Engineer: The target is a DUF1643 domain-containing protein from Actinomycetota, with this sequence: MTETSAGPWGEASATFSDDRVYRYVLTRTWDVALPSVNFLMLNPSTADAFQLDPTNRRCVGFAQRWGYGSMVTTNIFAFRSTDPVGLRTAADAVGPENDDAILSAAMNADLVIAAWGTHGELQGRGKAVREMLGGAGIALHALRLTKAGHPGHPLYVAGDTLPTTWT

The starting binder is a 120-residue nanobody: QVQLVESGGALVQPGGSLRLSCAASGFTYSTYVTSWYRQAPGKEREWVAAILSAGSSTSYEDSVKGRFTISRDDARNTVYLQMNSLKPEDTAVYYCARYEIRSGTVDTYWGQGTQVTVSS

Computed backbone of the complex, before any changes:
Amino acid sequence: MTETSAGPWGEASATFSDDRVYRYVLTRTWDVALPSVNFLMLNPSTADAFQLDPTNRRCVGFAQRWGYGSMVTTNIFAFRSTDPVGLRTAADAVGPENDDAILSAAMNADLVIAAWGTHGELQGRGKAVREMLGGAGIALHALRLTKAGHPGHPLYVAGDTLPTTWT
Amino acid sequence: QVQLVESGGALVQPGGSLRLSCAASGFTYSTYVTSWYRQAPGKEREWVAAILSAGSSTSYEDSVKGRFTISRDDARNTVYLQMNSLKPEDTAVYYCARYEIRSGTVDTYWGQGTQVTVSS
């Protein structure tokens, strides 16, 4: 189901499973004339999707600095959890509609940023998503790669960071 | 018992058109991507176009955009590549691929390919 909200950071919308256990897509739009960016992260928190948490604030800042007018947040796991430990104990951390959400958002975006961090190794999920998007012809970018090669989380990089191709 | 079978490759003159088919059988997963690749003699295989299993989302490599169209017929379990305004540099073996996403894994399937030759 889809819910909408308006606020100082633009029009927002979020798509949830009916039981609200999963959040598949979060969109914020502040200028429809400008291109869109998709941030593909680890998993949604259980907090209010329309409140601008530190991660979302950081991503909006990046998108605006780079000249984008909207951002779409998707996650390699759609299960809502405050910390990554919840992903390990969930019966289905990915979510039944999540692969379609990831593909659709990435195919419609002008730039896709992978930012799921080291926990993306859980269940081989980061690798699987990268292979699927590669088959769809989608180039992934990252803000930073960790020494082990994981795409870094937005909170751990400088605000003036530019995205680089992740190949 | 899964199978992808390409057909429709032929010899055509520059400026001509062809439609390739990728018929799928035996697949049961509902979330997947179907892609066309091509490989010219002595070159690496390159991605050409892709279509999602749901909706109408498509993507194209820059050099074919506007000339090639990927489409899907769900009743026939077939994906098509309509190729117009063909050029000699489009000469290649064309392969279809299917990426099936399962929690934690990706299964990739390939057809055997169909030859497209564009020459006078």
């Amino acid at each position: 189901m889809t819910e909408t909200s308006a606020g100082p950071w633009g029009e927002a919308s979020a798509t949830f499973s009916d039981d609200r256990v999963y959040r598949y897509v979060l969109t914020r739009t502040w200028d429809v004339a400008l291109p869109s960016v998709n941030f593909l992260m680890l998993n949604p928190s259980t907090a209010d999707a329309f409140q601008l948490d530190p991660t979302n604030r950081r991503c909006v800042g990046f998108a605006q600095r780079w000249g984008y007018g909207s951002m779409v947040t998707t996650n390699i796991f759609a299960f809502r959890s405050t910390d990554p430990v919840g992903l390990r104990t969930a019966a289905d951390a990915v979510g039944p509609e999540n692969d379609d959400a990831i593909l659709s958002a990435a195919m419609n975006a002008d730039l896709v940023i992978a930012a799921w961090g080291t926990h993306g190794e859980l269940q081989g999920r980061g690798k699987a998503v990268r292979e699927m998007l590669g088959g769809a012809g989608i180039a992934l970018h990252a803000l930073r790669l960790t020494k082990a090669g994981h795409p870094g989380h937005p909170l751990y990089v400088a605000g003036d960071t530019l995205p680089t191709t992740w190949t | 018992q899964v199978q992808l079978v390409e057909s429709g490759g032929a010899l055509v003159q520059p400026g001509g058109s062809l439609r390739l088919s990728c018929a799928a059988s035996g697949f049961t997963y509902s979330t997947y991507v179907t892609s066309w690749y091509r490989q010219a003699p002595g070159k690496e295989r390159e991605w050409v176009a892709a279509i999602l299993s749901a909706g109408s989302s498509t993507s194209y490599e820059d050099s074919v955009k506007g000339r090639f169209t990927i489409s899907r017929d769900d009743a026939r379990n077939t994906v098509y590549l309509q190729m117009n305004s063909l050029k000699p540099e489009d000469t290649a073996v064309y392969y279809c691929a299917r990426y099936e996403i399962r929690s934690g894994t990706v299964d990739t399937y390939w057809g055997q390919g169909t030859q497209v030759t564009v020459s006078s």

How does it sit on the target?

Analyst: The structures and outcomes here all come from computational prediction, with nothing measured in an assay. Numbering is sequential along each chain, not by an antibody scheme.

The nanobody lies against a mostly helical surface. Its V33 in CDR1 and A50, L52 and S57 in CDR2 cover a nonpolar patch formed by target L103, M107 and A136. Binder S35 and framework W47 hydrogen-bond to the target backbone at G135, as binder S59 does at A136. In CDR3, Y99 rests on target G135, I101 on target D99 and M132, and V106 on target A128 and E131.

Engineer: What does the first step, S59G in CDR2, do?

Analyst: Predicted binding is far weaker. Glycine has no hydroxyl to offer the backbone of target A136, and the nanobody can no longer be placed reliably. Losing that hydrogen bond is a plausible cause, though glycine's flexibility could also matter.

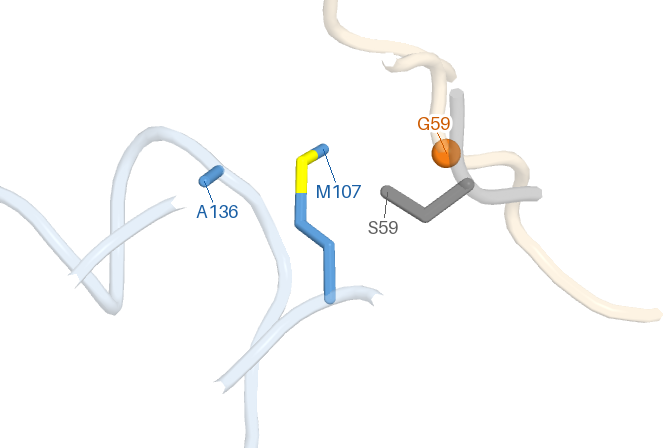
S59G is shown with the old side chain in gray, the new residue in orange, and target M107 and A136 in blue. Each close-up shows one of several predicted models, with close polar atoms joined by dashes; a bond that most other predictions lack is treated as absent in the text.

Engineer: And T31K in CDR1 with S103W in CDR3?

Analyst: The pair greatly weakens predicted binding. Binder T31 only grazes target D100, and binder S103 only grazes target V94. Both replacements are much larger and may not fit, but the variant has no dependable pose, and neither substitution can be singled out.

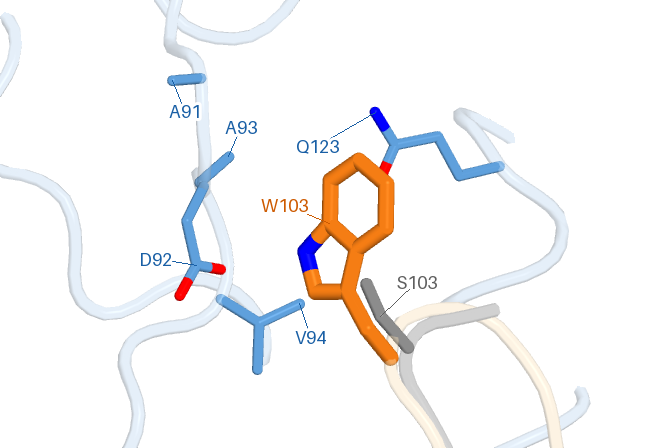
S103W appears with target A91, D92, A93, V94 and Q123.

Engineer: What about V33W in CDR1?

Analyst: Binding is predicted to be much weaker. The compact valine nestles against target L103 and A136, whereas the tryptophan variant's placement is uncertain. A large indole ring probably needs more room than this spot offers.

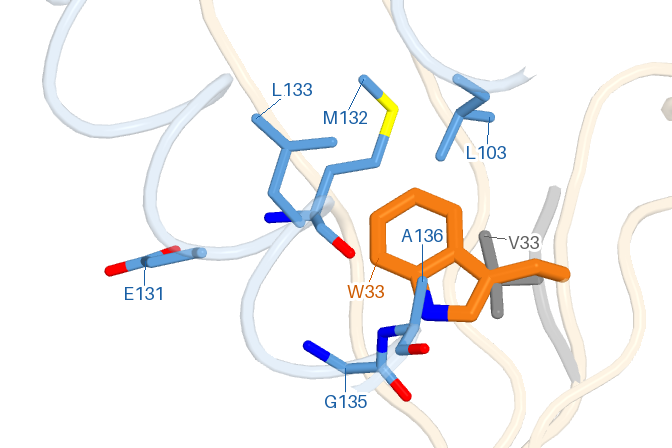
V33W is laid onto the earlier design's pose, beside target L103, M132, G135 and A136.

Engineer: How does L52F in CDR2 fare with Y99L, I101F and S103R in CDR3?

Analyst: Predicted binding weakens sharply. Three of the replaced residues make packing contacts: L52 with target L103 and M107, Y99 with target G135, and I101 with target D99 and M132. Their replacements are hydrophobic but differently shaped, and the arginine adds charge. No trustworthy complex emerges to show which change matters.

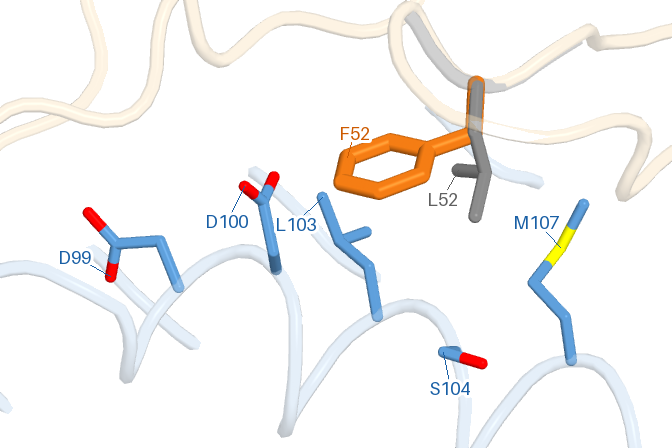
L52F is overlaid on the earlier pose, near target D100, L103, S104 and M107.

Engineer: Now L52M and S59W in CDR2, with Y99T and I101K in CDR3?

Analyst: This also gives far weaker predicted binding, so the starting sequence remains the working design. S59W removes the hydroxyl by target A136, Y99T removes the ring over target G135, and I101K puts a charge where isoleucine meets target D99 and M132. Any of these, or the more flexible methionine, could contribute, and the pose is too uncertain to say more.

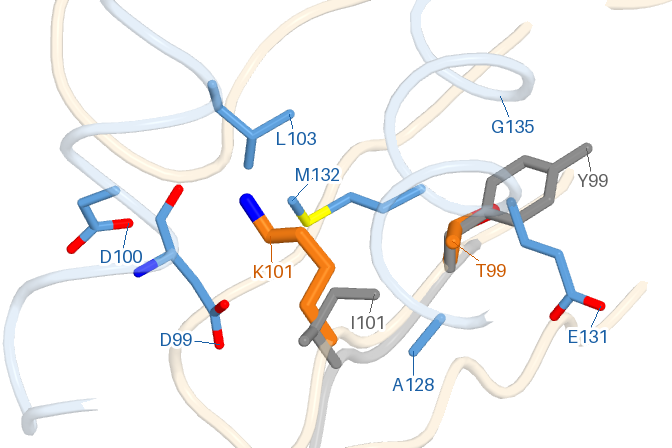
I101K and Y99T are superimposed on the earlier pose, with target D99, E131, M132 and G135.

Engineer: What happens with L52I alone?

Analyst: Predicted binding is stronger, and this becomes the working design. Isoleucine lies against target L103 and M107 just as leucine does, while binder T31 gains packing and a hydrogen bond with target D100. The different branching may let the nanobody settle in a way that brings CDR1 closer.

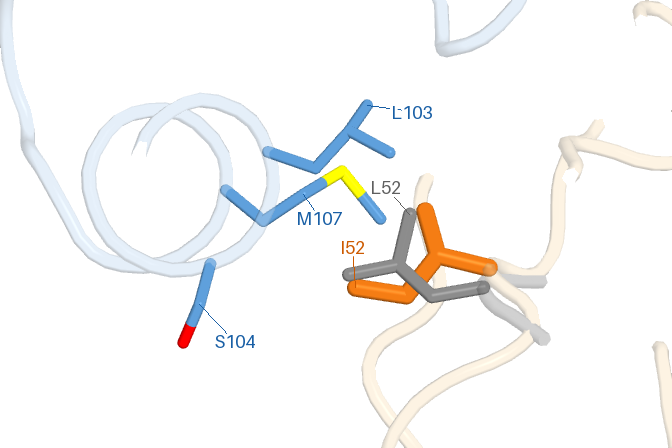
L52I is drawn with target L103, S104 and M107.

Engineer: Next is S57K in CDR2 with Y99L in CDR3.

Analyst: Together they make predicted binding much weaker. Binder K57 keeps serine's contact with target M107 and adds a hydrogen bond to target N108. However, binder Y99 rests on target E131 and G135 in the working design, and leucine only skims that surface. Lost packing may outweigh the new bond, although the lysine could carry its own cost.

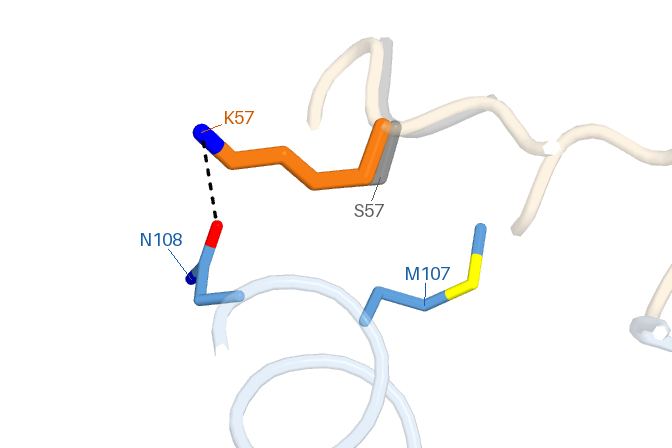
S57K is shown beside target M107 and N108.

Engineer: What comes of S103G and G104N, neighbours in CDR3?

Analyst: They strengthen predicted binding, and both join the working design. Beforehand, binder S103 has no consistent contact and G104 only brushes the target. Now the G103 backbone hydrogen-bonds to target R125, while N104 hydrogen-bonds to target Q123 and lies against both of those residues. Binder T31 loses its packing with target D100. The pair seems to anchor CDR3 to a target loop, but the credit cannot be divided.

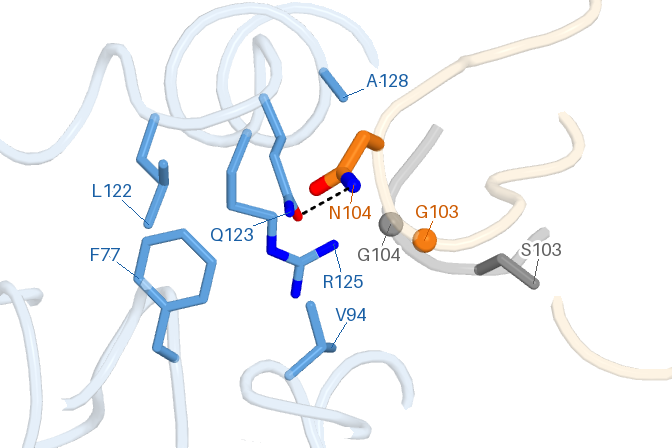
G104N and S103G appear with target V94, Q123, R125 and A128.

Engineer: And N104W in that same binder loop?

Analyst: The prediction is for much weaker binding. Tryptophan reaches target F77, A93, V94 and L122 as well as Q123 and R125, but the hydrogen bond to Q123 disappears. Broader coverage apparently cannot replace a small, well-placed polar group.

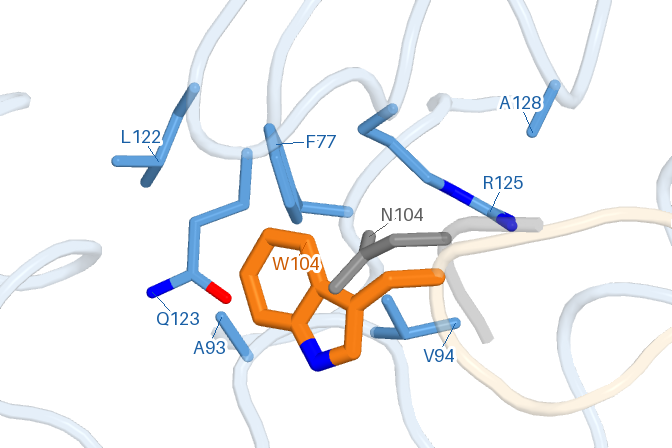
N104W is shown among target F77, A93, V94, L122, Q123 and R125.

Engineer: What about T31Y, S57Y, N104I and V106L, spread across all three CDRs?

Analyst: Predicted binding is far weaker, with no reliable placement. The substitutions replace binder T31 and N104, which hydrogen-bond to target D100 and Q123 respectively, and enlarge the side chains facing target M107, A128 and E131. Lost bonds and crowding are both possible causes.

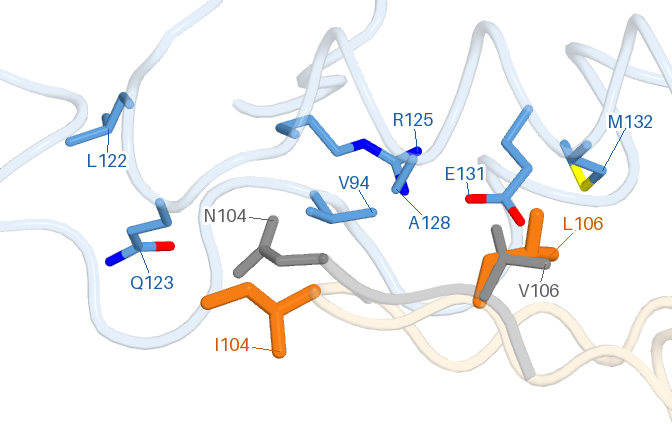
N104I and V106L are laid onto the earlier pose, near target Q123, R125, A128 and E131.

Engineer: How does E100Q in CDR3 compare?

Analyst: Predicted binding is about the same, and the substitution is not kept. Neither glutamate nor glutamine touches the target consistently, which may be why removing the charge matters little.

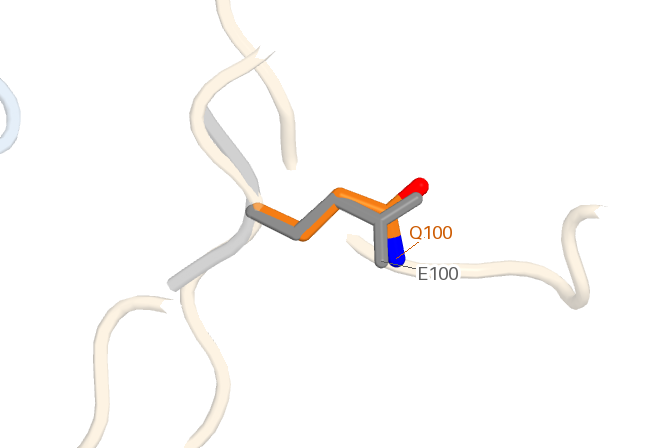
E100Q is shown with no target residue close enough to draw.

Engineer: And S35T in CDR1?

Analyst: It leaves predicted binding essentially unchanged, so the working design keeps serine. Threonine also has a hydroxyl and preserves the hydrogen bond to the backbone of target G135. Its extra methyl group seems tolerated.

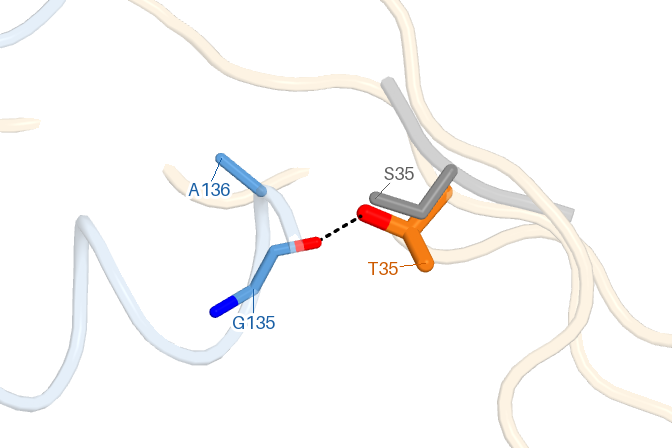
S35T appears next to target G135 and A136.

Engineer: What does N104R do in CDR3?

Analyst: It makes predicted binding much weaker. Arginine still touches target Q123 and hydrogen-bonds to its backbone, but no longer lies against target R125. A long, positive side chain may sit poorly beside another arginine.

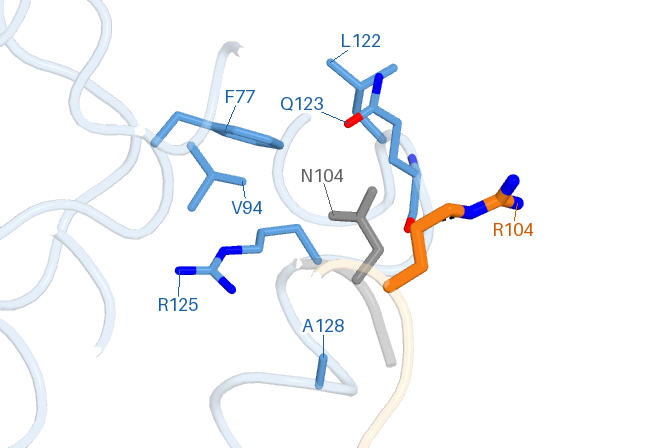
N104R is drawn with target V94, L122, Q123 and R125.

Engineer: How about Y99L by itself?

Analyst: Predicted binding is weaker, so tyrosine stays. Leucine still meets target G135, but binder T31 loses its packing with target D99. The local contacts do not explain the result, though the broad ring may help set the nanobody's angle.

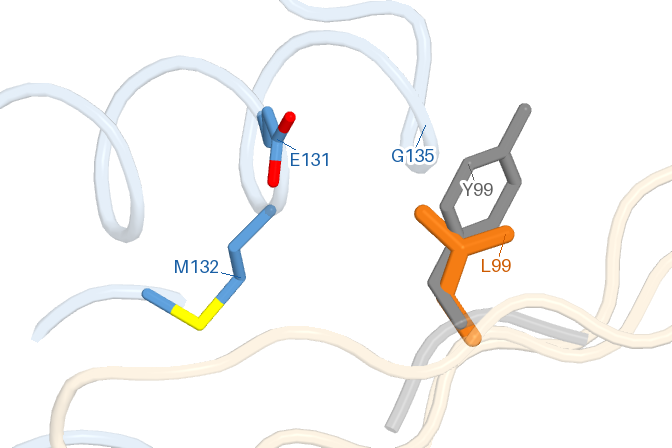
Y99L is shown with target E131, M132 and G135.

Engineer: The next step combines V33T in CDR1, S57D in CDR2, and N104Q and V106L in CDR3.

Analyst: Modelled binding is far weaker, and the pose becomes uncertain. V33T introduces a hydroxyl where valine meets target L103 and A136, and S57D introduces a charge beside target M107. The other two lengthen side chains already in contact. Polarity on a nonpolar patch could be costly, but this step isolates no cause.

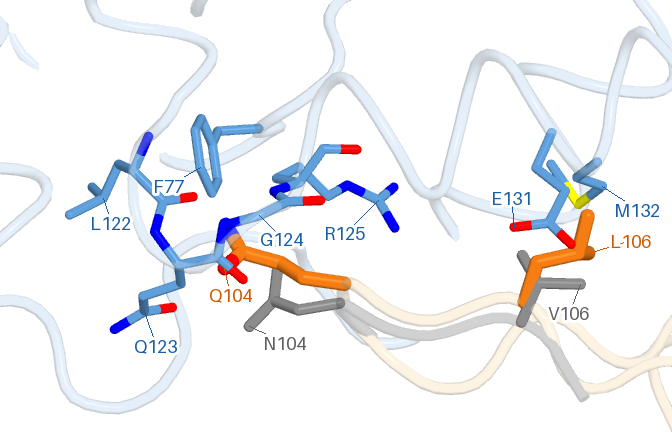
N104Q and V106L are overlaid on the earlier pose, with target Q123, R125, E131 and M132.

Engineer: And N104D?

Analyst: Predicted binding weakens greatly. Aspartate still touches target Q123, but loses the hydrogen bond to it and the packing with target R125. Binder T31 also stops packing against target D99. Aspartate is nearly asparagine's size, yet is charged and lacks its side-chain hydrogen-bond donor, which suggests that the neutral amide matters.

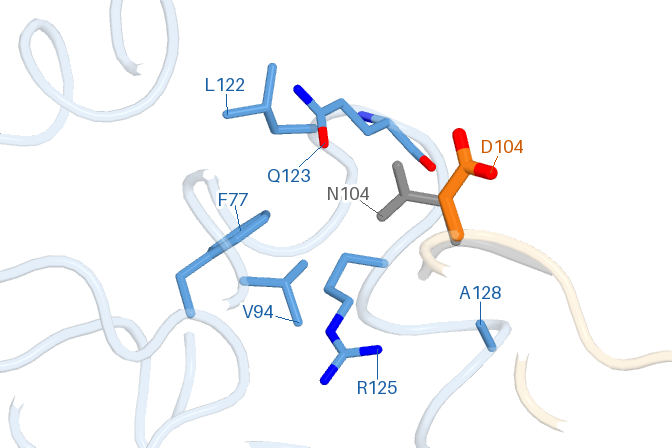
N104D appears beside target V94, L122, Q123 and R125.

Engineer: What about S35T in CDR1, I52L and A54S in CDR2, and E100Q in CDR3?

Analyst: Predicted binding is stronger, and all four enter the working design. Binder S54 hydrogen-bonds to target D100, which alanine only grazes. The restored L52 meets target L103 and S104 instead of L103 and M107. Binder T35 keeps the bond to target G135, and binder Q100 just brushes target M132. Elsewhere, binder Y99 gains packing with target M132, while binder S59 loses it with target M107.

The new hydrogen bond is a tempting explanation, since S35T and E100Q each change little alone and I52L undoes an earlier gain. Still, A54S is never tried separately, so the credit belongs to the combination.

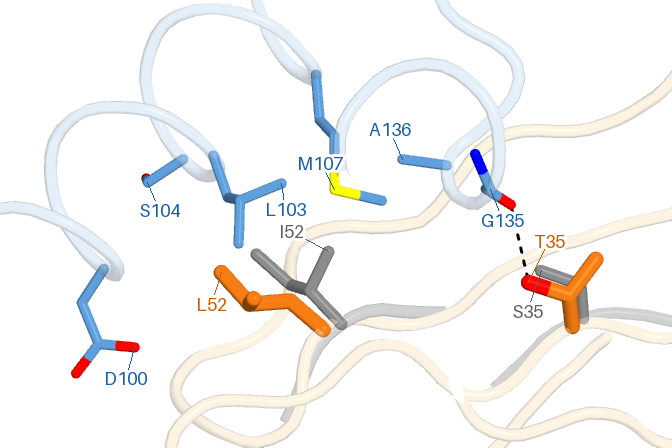
I52L and S35T are shown with target L103, S104, M107, G135 and A136.

Engineer: Which design is best overall?

Analyst: This working design is, with far stronger predicted binding than the start. It carries S35T, A54S, E100Q, S103G and G104N, and its sequence is: QVQLVESGGALVQPGGSLRLSCAASGFTYSTYVTTWYRQAPGKEREWVAAILSSGSSTSYEDSVKGRFTISRDDARNTVYLQMNSLKPEDTAVYYCARYQIRGNTVDTYWGQGTQVTVSS

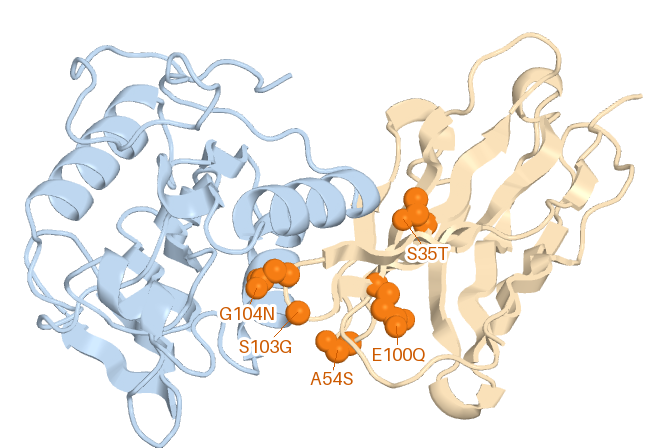
The whole final complex shows the target in pale blue, the binder in pale orange, and side chains that differ from the start as orange spheres.

Engineer: So what does this target want from a binder?

Analyst: The predictions favor modest hydrophobic side chains against the helices: binder V33 on target L103 and A136, leucine or isoleucine at binder 52 on target L103, and binder I101 and V106 over target A128 and M132. At binder 99, tyrosine is preferred to leucine.

Around that core, they favor hydrogen bonds, mostly from small, neutral residues. Serine or threonine at binder 35, together with W47 and S59, holds the target backbone at G135 and A136. Binder T31 and S54 engage target D100, and binder S57 reaches target N108. Binder G103 and N104 fasten CDR3 to target R125 and Q123.

The clearest things to avoid are tryptophan at binder 33, glycine at 59, and tryptophan, arginine or aspartate at 104, each of which greatly weakens predicted binding on its own. Combinations that add bulk or charge at the interface also fare poorly in these predictions.